A nanobody against bacterial ribosomal protein bS16

The surface that this nanobody covered on bS16, a protein of the small ribosomal subunit, comprised a helix, the loop after it and the tail of the chain. All structures and binding effects here are model predictions, not experimental findings.

Target: MAVRIRLKRMGRKNRAFYRICAFDAREERDGRSIEQLGTYDPMEKEESKKVVLKRERIEYWISVGAKPTETVASILKKNKILFKK

Starting binder: QVQLVETGGGLVQTGGSLRLSCKASGRTDEIIAMGWFRQAPGKERDFVAKILWRIGHPTYADSVKGRFTISRDNASNMVYLLMNNLKPEDTAVYYCAALVELAYNFEKESDYDYWGQGTQVTVSS

A model of the two together, with the target as the first chain:
Amino acid sequence: MAVRIRLKRMGRKNRAFYRICAFDAREERDGRSIEQLGTYDPMEKEESKKVVLKRERIEYWISVGAKPTETVASILKKNKILFKK
Amino acid sequence: QVQLVETGGGLVQTGGSLRLSCKASGRTDEIIAMGWFRQAPGKERDFVAKILWRIGHPTYADSVKGRFTISRDNASNMVYLLMNNLKPEDTAVYYCAALVELAYNFEKESDYDYWGQGTQVTVSS
């Protein structure tokens, strides 16, 4: 099973809010997630609160071959979950 | 810096069992995962098993599934490889490895940051 880690938009009009989720790579963009791994609130004024991550669950999914999208990878890197180049 | 020392290698008959140990020391708070690799003469280091440090989730190469068990003890900074039903093709130098920076899938030699000196396992017919 190929797994992607990508954002799922959850916000309302003028209130963008995202879940960071693991998905089966064959699932449609608005399909069911396998697991919720965190949140990203771009509207949050305090930088340290914009992103909440379940580090151990993210480590698990990466360990079994899950691939983050470029956007998720950027979020993880900024939050000190480093990836080797 | 992380230092790794393997022990427990030796000579064992086909069908036998052996338990390898790896002691981690130094900056062990940085460890994300530990792994075991093995190298037969003239071959590359092949992935055997890995374990996520915080949650203890193991992953195995297909060739050892059901026969080998990786485990860890965070309190003592130890990782173990219990090898059951050993075969002559398991003969190799076994290396303990530590991952301190997350990599995609991290089952390649190049993914791991620190290595032990290795311990010989010889399985006789």
């Amino acid at each position: 099973m190929a797994v992607r880690i990508r954002l799922k938009r959850m916000g309302r009009k003028n209130r963008a809010f995202y879940r960071i989720c693991a998905f089966d790579a064959r699932e449609e963009r608005d399909g069911r997630s396998i697991e919720q791994l965190g949140t990203y609130d771009p509207m949050e004024k305090e930088e340290s609160k914009k992103v909440v991550l379940k580090r151990e669950r993210i480590e698990y999914w990466i360990s079994v071959g899950a691939k983050p999208t470029e956007t998720v990878a950027s979020i993880l890197k900024k939050n000190k979950i480093l990836f080797k180049k | 810096q992380v230092q790794l020392v393997e022990t427990g290698g030796g000579l064992v008959q086909t069908g036998g069992s052996l338990r390898l140990s790896c002691k981690a020391s130094g900056r062990t708070d940085e460890i994300i995962a530990m792994g075991w690799f093995r190298q037969a003469p003239g071959k590359e280091r092949d992935f055997v098993a890995k374990i996520l440090w915080r949650i203890g989730h193991p992953t195995y190469a297909d060739s050892v599934k059901g026969r080998f068990t990786i485990s860890r003890d965070n309190a003592s900074n130890m990782v173990y490889l219990l090898m059951n039903n050993l075969k002559p093709e398991d003969t190799a130098v076994y290396y303990c490895a530590a991952l301190v920076e997350l990599a995609y899938n991290f089952e390649k030699e190049s993914d791991y940051d620190y290595w032990g000196q290795g311990t010989q396992v010889t399985v006789s017919s």

Numbering runs sequentially along each chain, without an antibody scheme. The binder's CDR2 lay along the target helix at E56, E59, Y60 and S63, while CDR3 reached target I62, the loop from G65 to K67, and tail residues L82 and K84. Each step made swaps in the best design so far, called the parent.

1. Swapping Y to V at position 104 and N to Y at position 105, both in CDR3, improved predicted recognition of the target. V104 kept target G65 and K67 but lost A66 and the hydrogen bond to G65. Y105 added contact with target V64 and a backbone hydrogen bond with I62, perhaps anchoring the loop better. Neither swap could be credited alone, and the pair became the parent.

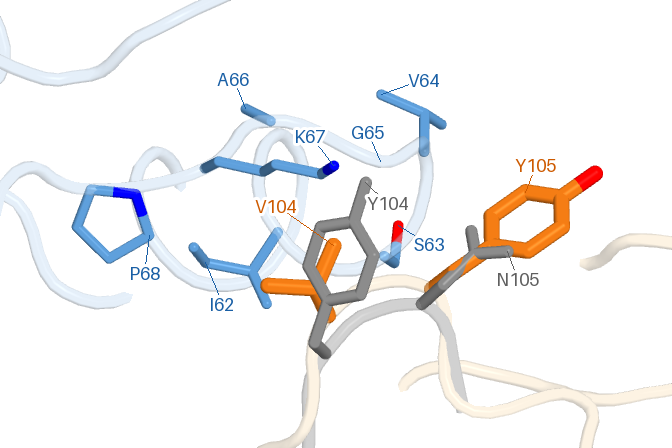
Y to V at 104 and N to Y at 105 near target I62 to P68, with old side chains gray, new ones orange and target residues blue. Each close-up shows one of several predicted models, with close polar atoms joined by dashes; only those that persist from model to model count as bonds in the text.

2. E to Y at position 101 in CDR3, with V to Y at position 104: about the same predicted binding. Y101 still met target L82 and K84 but lost the backbone hydrogen bond to K84, while Y104 kept K67 and lost G65. Opposing effects may have cancelled. The parent stayed.

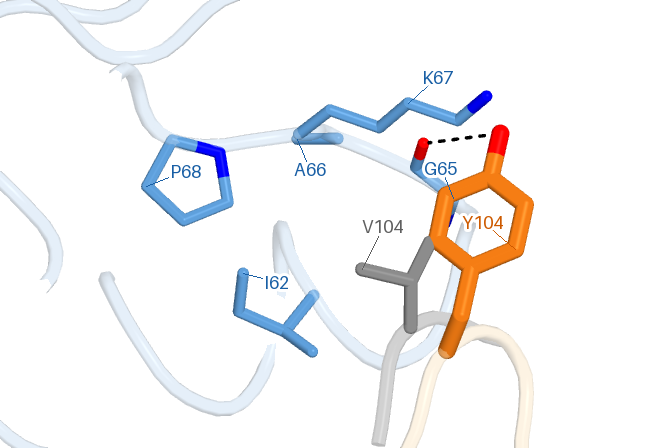
V to Y at 104 beside target I62 and G65 to P68.

3. In this model, L to K at position 102 left the binder far worse at binding, with no reliable placement on the target. The leucine had nestled against target I62 and F83 while its backbone paired with L82 and K84. A charge was probably costly in that nonpolar spot.

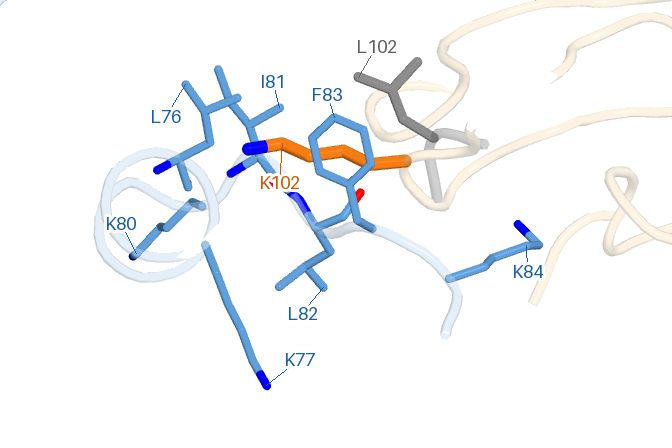
L to K at 102, laid onto the parent's pose near target L76 and I81 to K84.

4. The form with R to W at position 54 in CDR2 and V to D at position 104 was predicted to grip far less tightly, and its position was uncertain. Tryptophan could not replace the arginine's salt bridge with target E59, and aspartate put a charge where valine had met G65 and K67. Either could have been responsible.

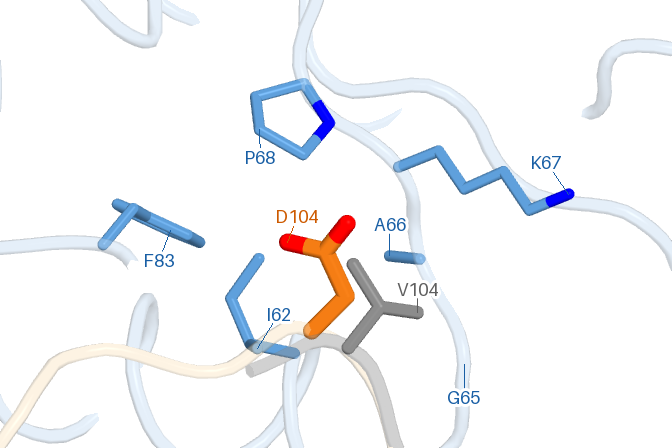
V to D at 104, laid onto the parent's pose near target G65 to P68.

5. The binder was changed from F to M at position 106 in CDR3, and predicted binding was enhanced. Both side chains rested on target S63, but binder L102 now also reached E59 and I81, and binder E101 traded its backbone hydrogen bond to K84 for a salt bridge. Flexible methionine may have let the loop settle better. This variant became the parent.

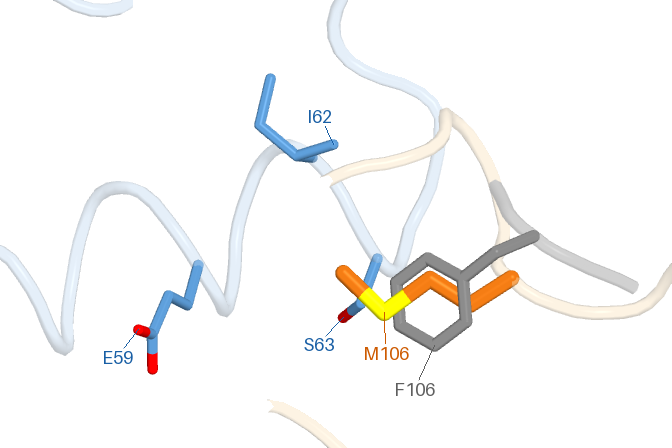
F to M at 106 beside target E59, I62 and S63.

6. With K to Y at position 50 in CDR2, the binder was expected to associate far less readily than the parent. The lysine had hydrogen-bonded to the backbone of target S63 near the helix end, where exposed carbonyls favor a positive charge. A neutral ring presumably could not substitute, and no convincing complex emerged.

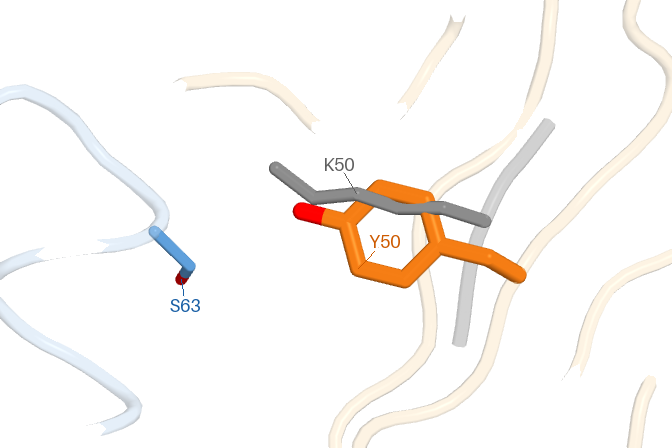
K to Y at 50 beside target S63.

7. When I to E was introduced at position 32 in CDR1, predicted recognition deteriorated sharply, and the model could not settle on a pose. The isoleucine had leaned against target E59, so glutamate likely set two negative charges side by side.

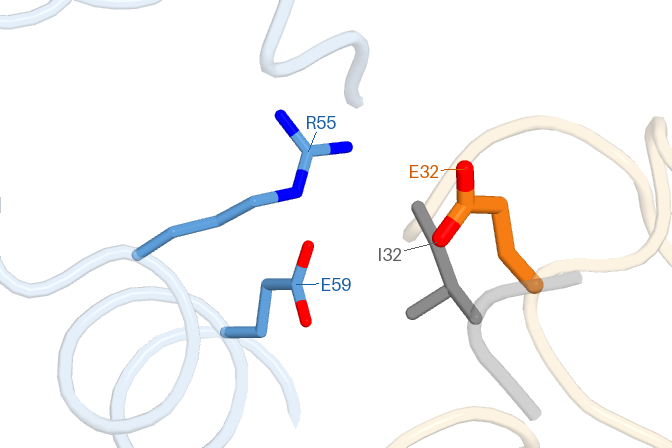
I to E at 32 near target R55 and E59.

8. E to Y at position 101, this time alone: a better predicted binder. Tyrosine gave up the salt bridge with target K84 but kept touching L82 and K84 and added F83. Covering the tail with a broad ring apparently outweighed the charge pair. This suggested that Y104 had masked a gain in step 2, although the parent also differed at 106. The swap was carried forward.

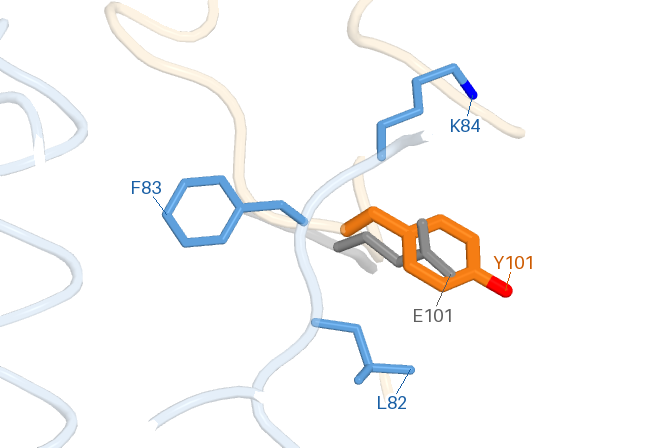
E to Y at 101 beside target L82, F83 and K84.

9. In the model, D to E at position 113 in CDR3 left binding about the same. Both acids formed a salt bridge with target K84, whose flexible side chain could presumably accommodate either length. The parent kept aspartate.

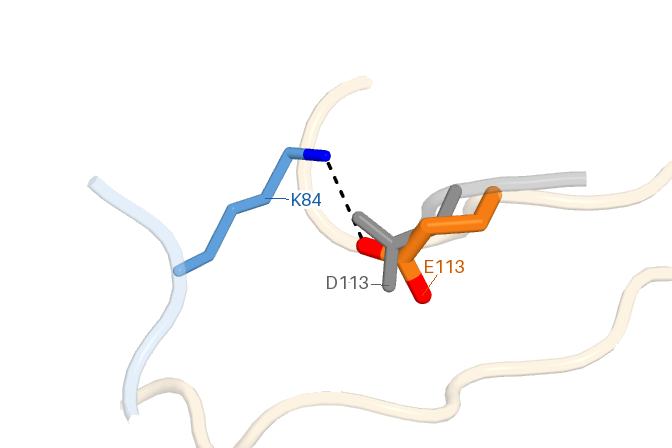
D to E at 113 beside target K84.

10. The form with D to I at position 111 in CDR3 had a far weaker predicted grip and could not be placed with confidence. The aspartate had only grazed target K84, so its contacts did not explain a loss this large. It may have supported the loop's shape or the local charge balance.

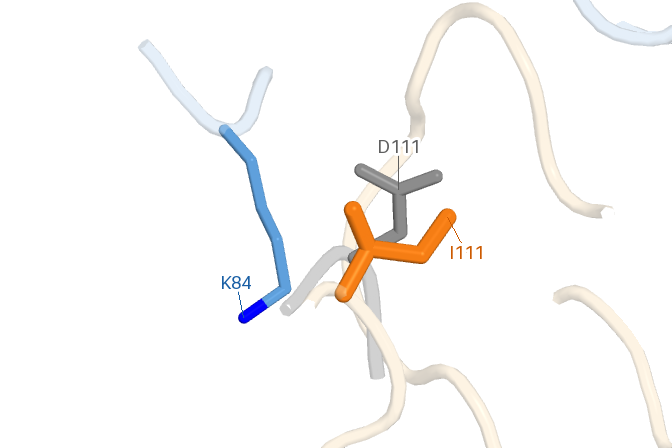
D to I at 111 near target K84.

11. The binder received L to Y at position 102 and D to E at position 113, and predicted binding was impaired. Y102 kept the backbone pairing and gained a hydrogen bond to target E59, but lost I62, while binder I32 and L52 lost contact with E59 and Y60, respectively. E113 kept the salt bridge and had been neutral alone, so the bulky ring was the likelier cause.

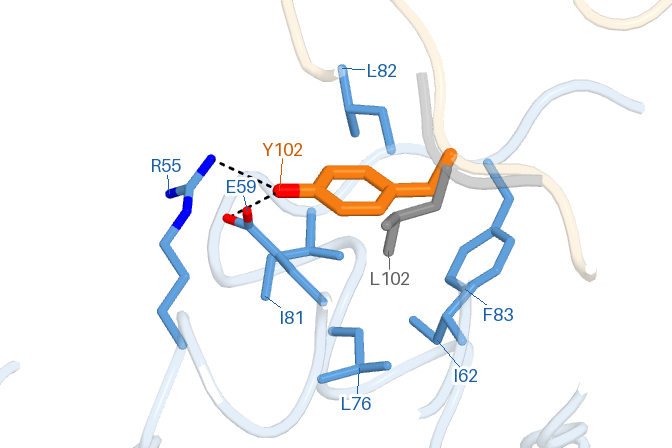
L to Y at 102 among target E59, I62, L76 and I81 to F83.

12. The variant with Y to P at position 105 was predicted to associate less readily than the parent. Tyrosine had covered target V64 and G65, whereas proline only brushed that region. The backbone hydrogen bond with target I62 also disappeared, consistent with proline having no amide hydrogen to donate.

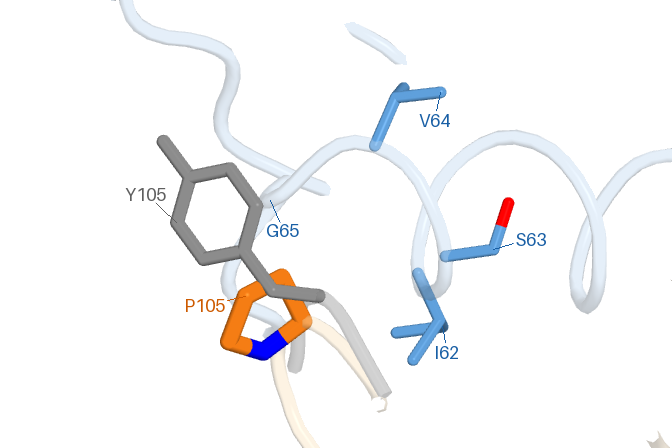
Y to P at 105 beside target I62 to G65.

13. After M to R at position 106, predicted recognition fell steeply, leaving no dependable binding geometry. Methionine, like phenylalanine before it, had offered a nonpolar surface to target S63. Arginine probably brought a charge that this spot could not satisfy.

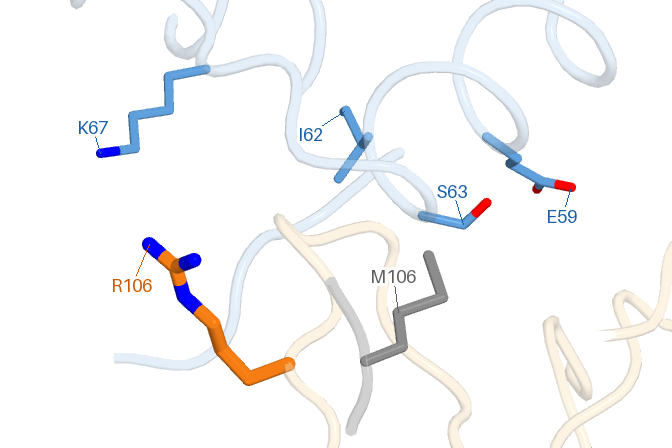
M to R at 106, laid onto the parent's pose near target E59, I62, S63 and K67.

14. S to A at position 110 in CDR3: essentially no change in predicted binding. Both residues made only glancing contact with target K84, suggesting that the hydroxyl contributed little. The parent was retained.

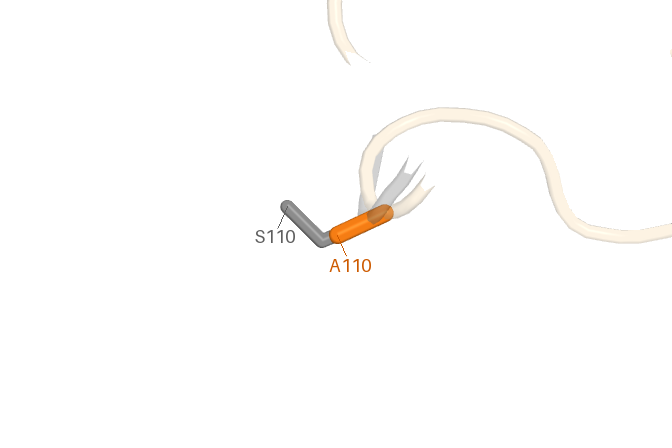
S to A at 110, with no target residue close enough to be drawn.

15. In this model, L to I at position 102 left the binder roughly as good as before. Isoleucine kept target I62, I81 and F83 and added E59, though its backbone paired only with L82, no longer K84. Similar size and nonpolar character seemed to suffice. Leucine stayed.

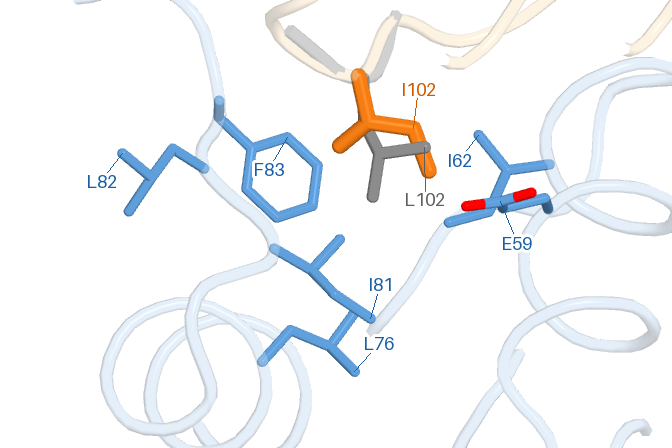
L to I at 102 among target E59, I62, L76 and I81 to F83.

16. The form with L to E at position 52 in CDR2 and Y to G at position 105 was expected to grip far less tightly, and no pose was trustworthy. Glutamate put a charge where leucine had lain against target Y60 and S63, while glycine removed the ring that had covered V64 and G65. Their effects could not be separated.

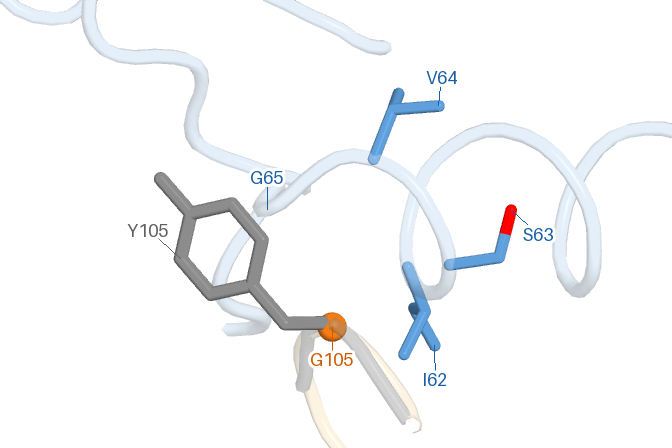
Y to G at 105, laid onto the parent's pose near target I62 to G65.

17. The binder was changed from L to I at position 52 and R to A at position 54, and a large predicted impairment followed. I52 kept target S63 but lost Y60. A54 kept only E56, losing R55 and the salt bridge with E59. Both swaps thinned the hold on the helix, so neither could be blamed alone.

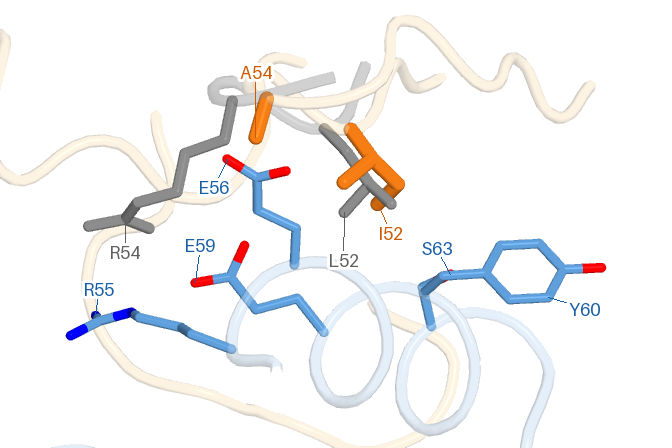
L to I at 52 and R to A at 54 near target R55, E56, E59, Y60 and S63.

The best design overall came from step 8 and carried Y101, V104, Y105 and M106. Its modelled interface was confident, and its predicted binding was far better than that of the start.

Final binder: QVQLVETGGGLVQTGGSLRLSCKASGRTDEIIAMGWFRQAPGKERDFVAKILWRIGHPTYADSVKGRFTISRDNASNMVYLLMNNLKPEDTAVYYCAALVYLAVYMEKESDYDYWGQGTQVTVSS

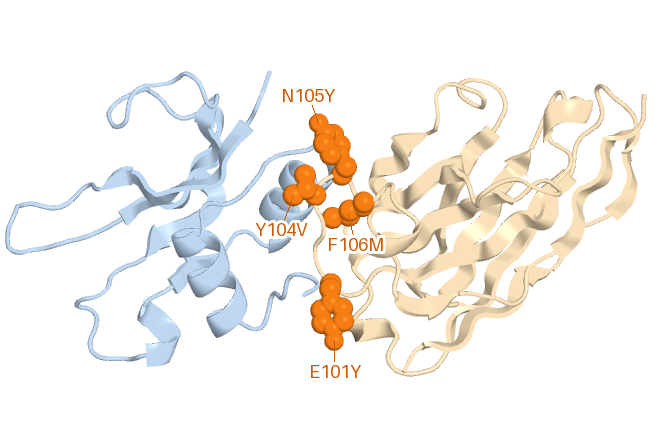
The final complex, with the target pale blue, the binder pale orange and side chains that differ from the start as orange spheres.

At the target's tail, the predictions favored a medium aliphatic residue at binder 102 against I62, I81 and F83, with its backbone paired to the tail. They also favored tyrosine at 101 along L82 to K84, and either acid at 113 opposite K84. Around the helix end, they favored methionine at 106, lysine at 50, and valine at 104 together with tyrosine at 105. Along the helix, they supported keeping nonpolar I32 and, on evidence from paired swaps only, L52 against Y60 and R54 opposite E59. The changes to avoid were lysine at 102, glutamate at 32, arginine at 106, tyrosine at 50 and probably at 102, proline at 105, and isoleucine in place of the binder's seemingly peripheral D111.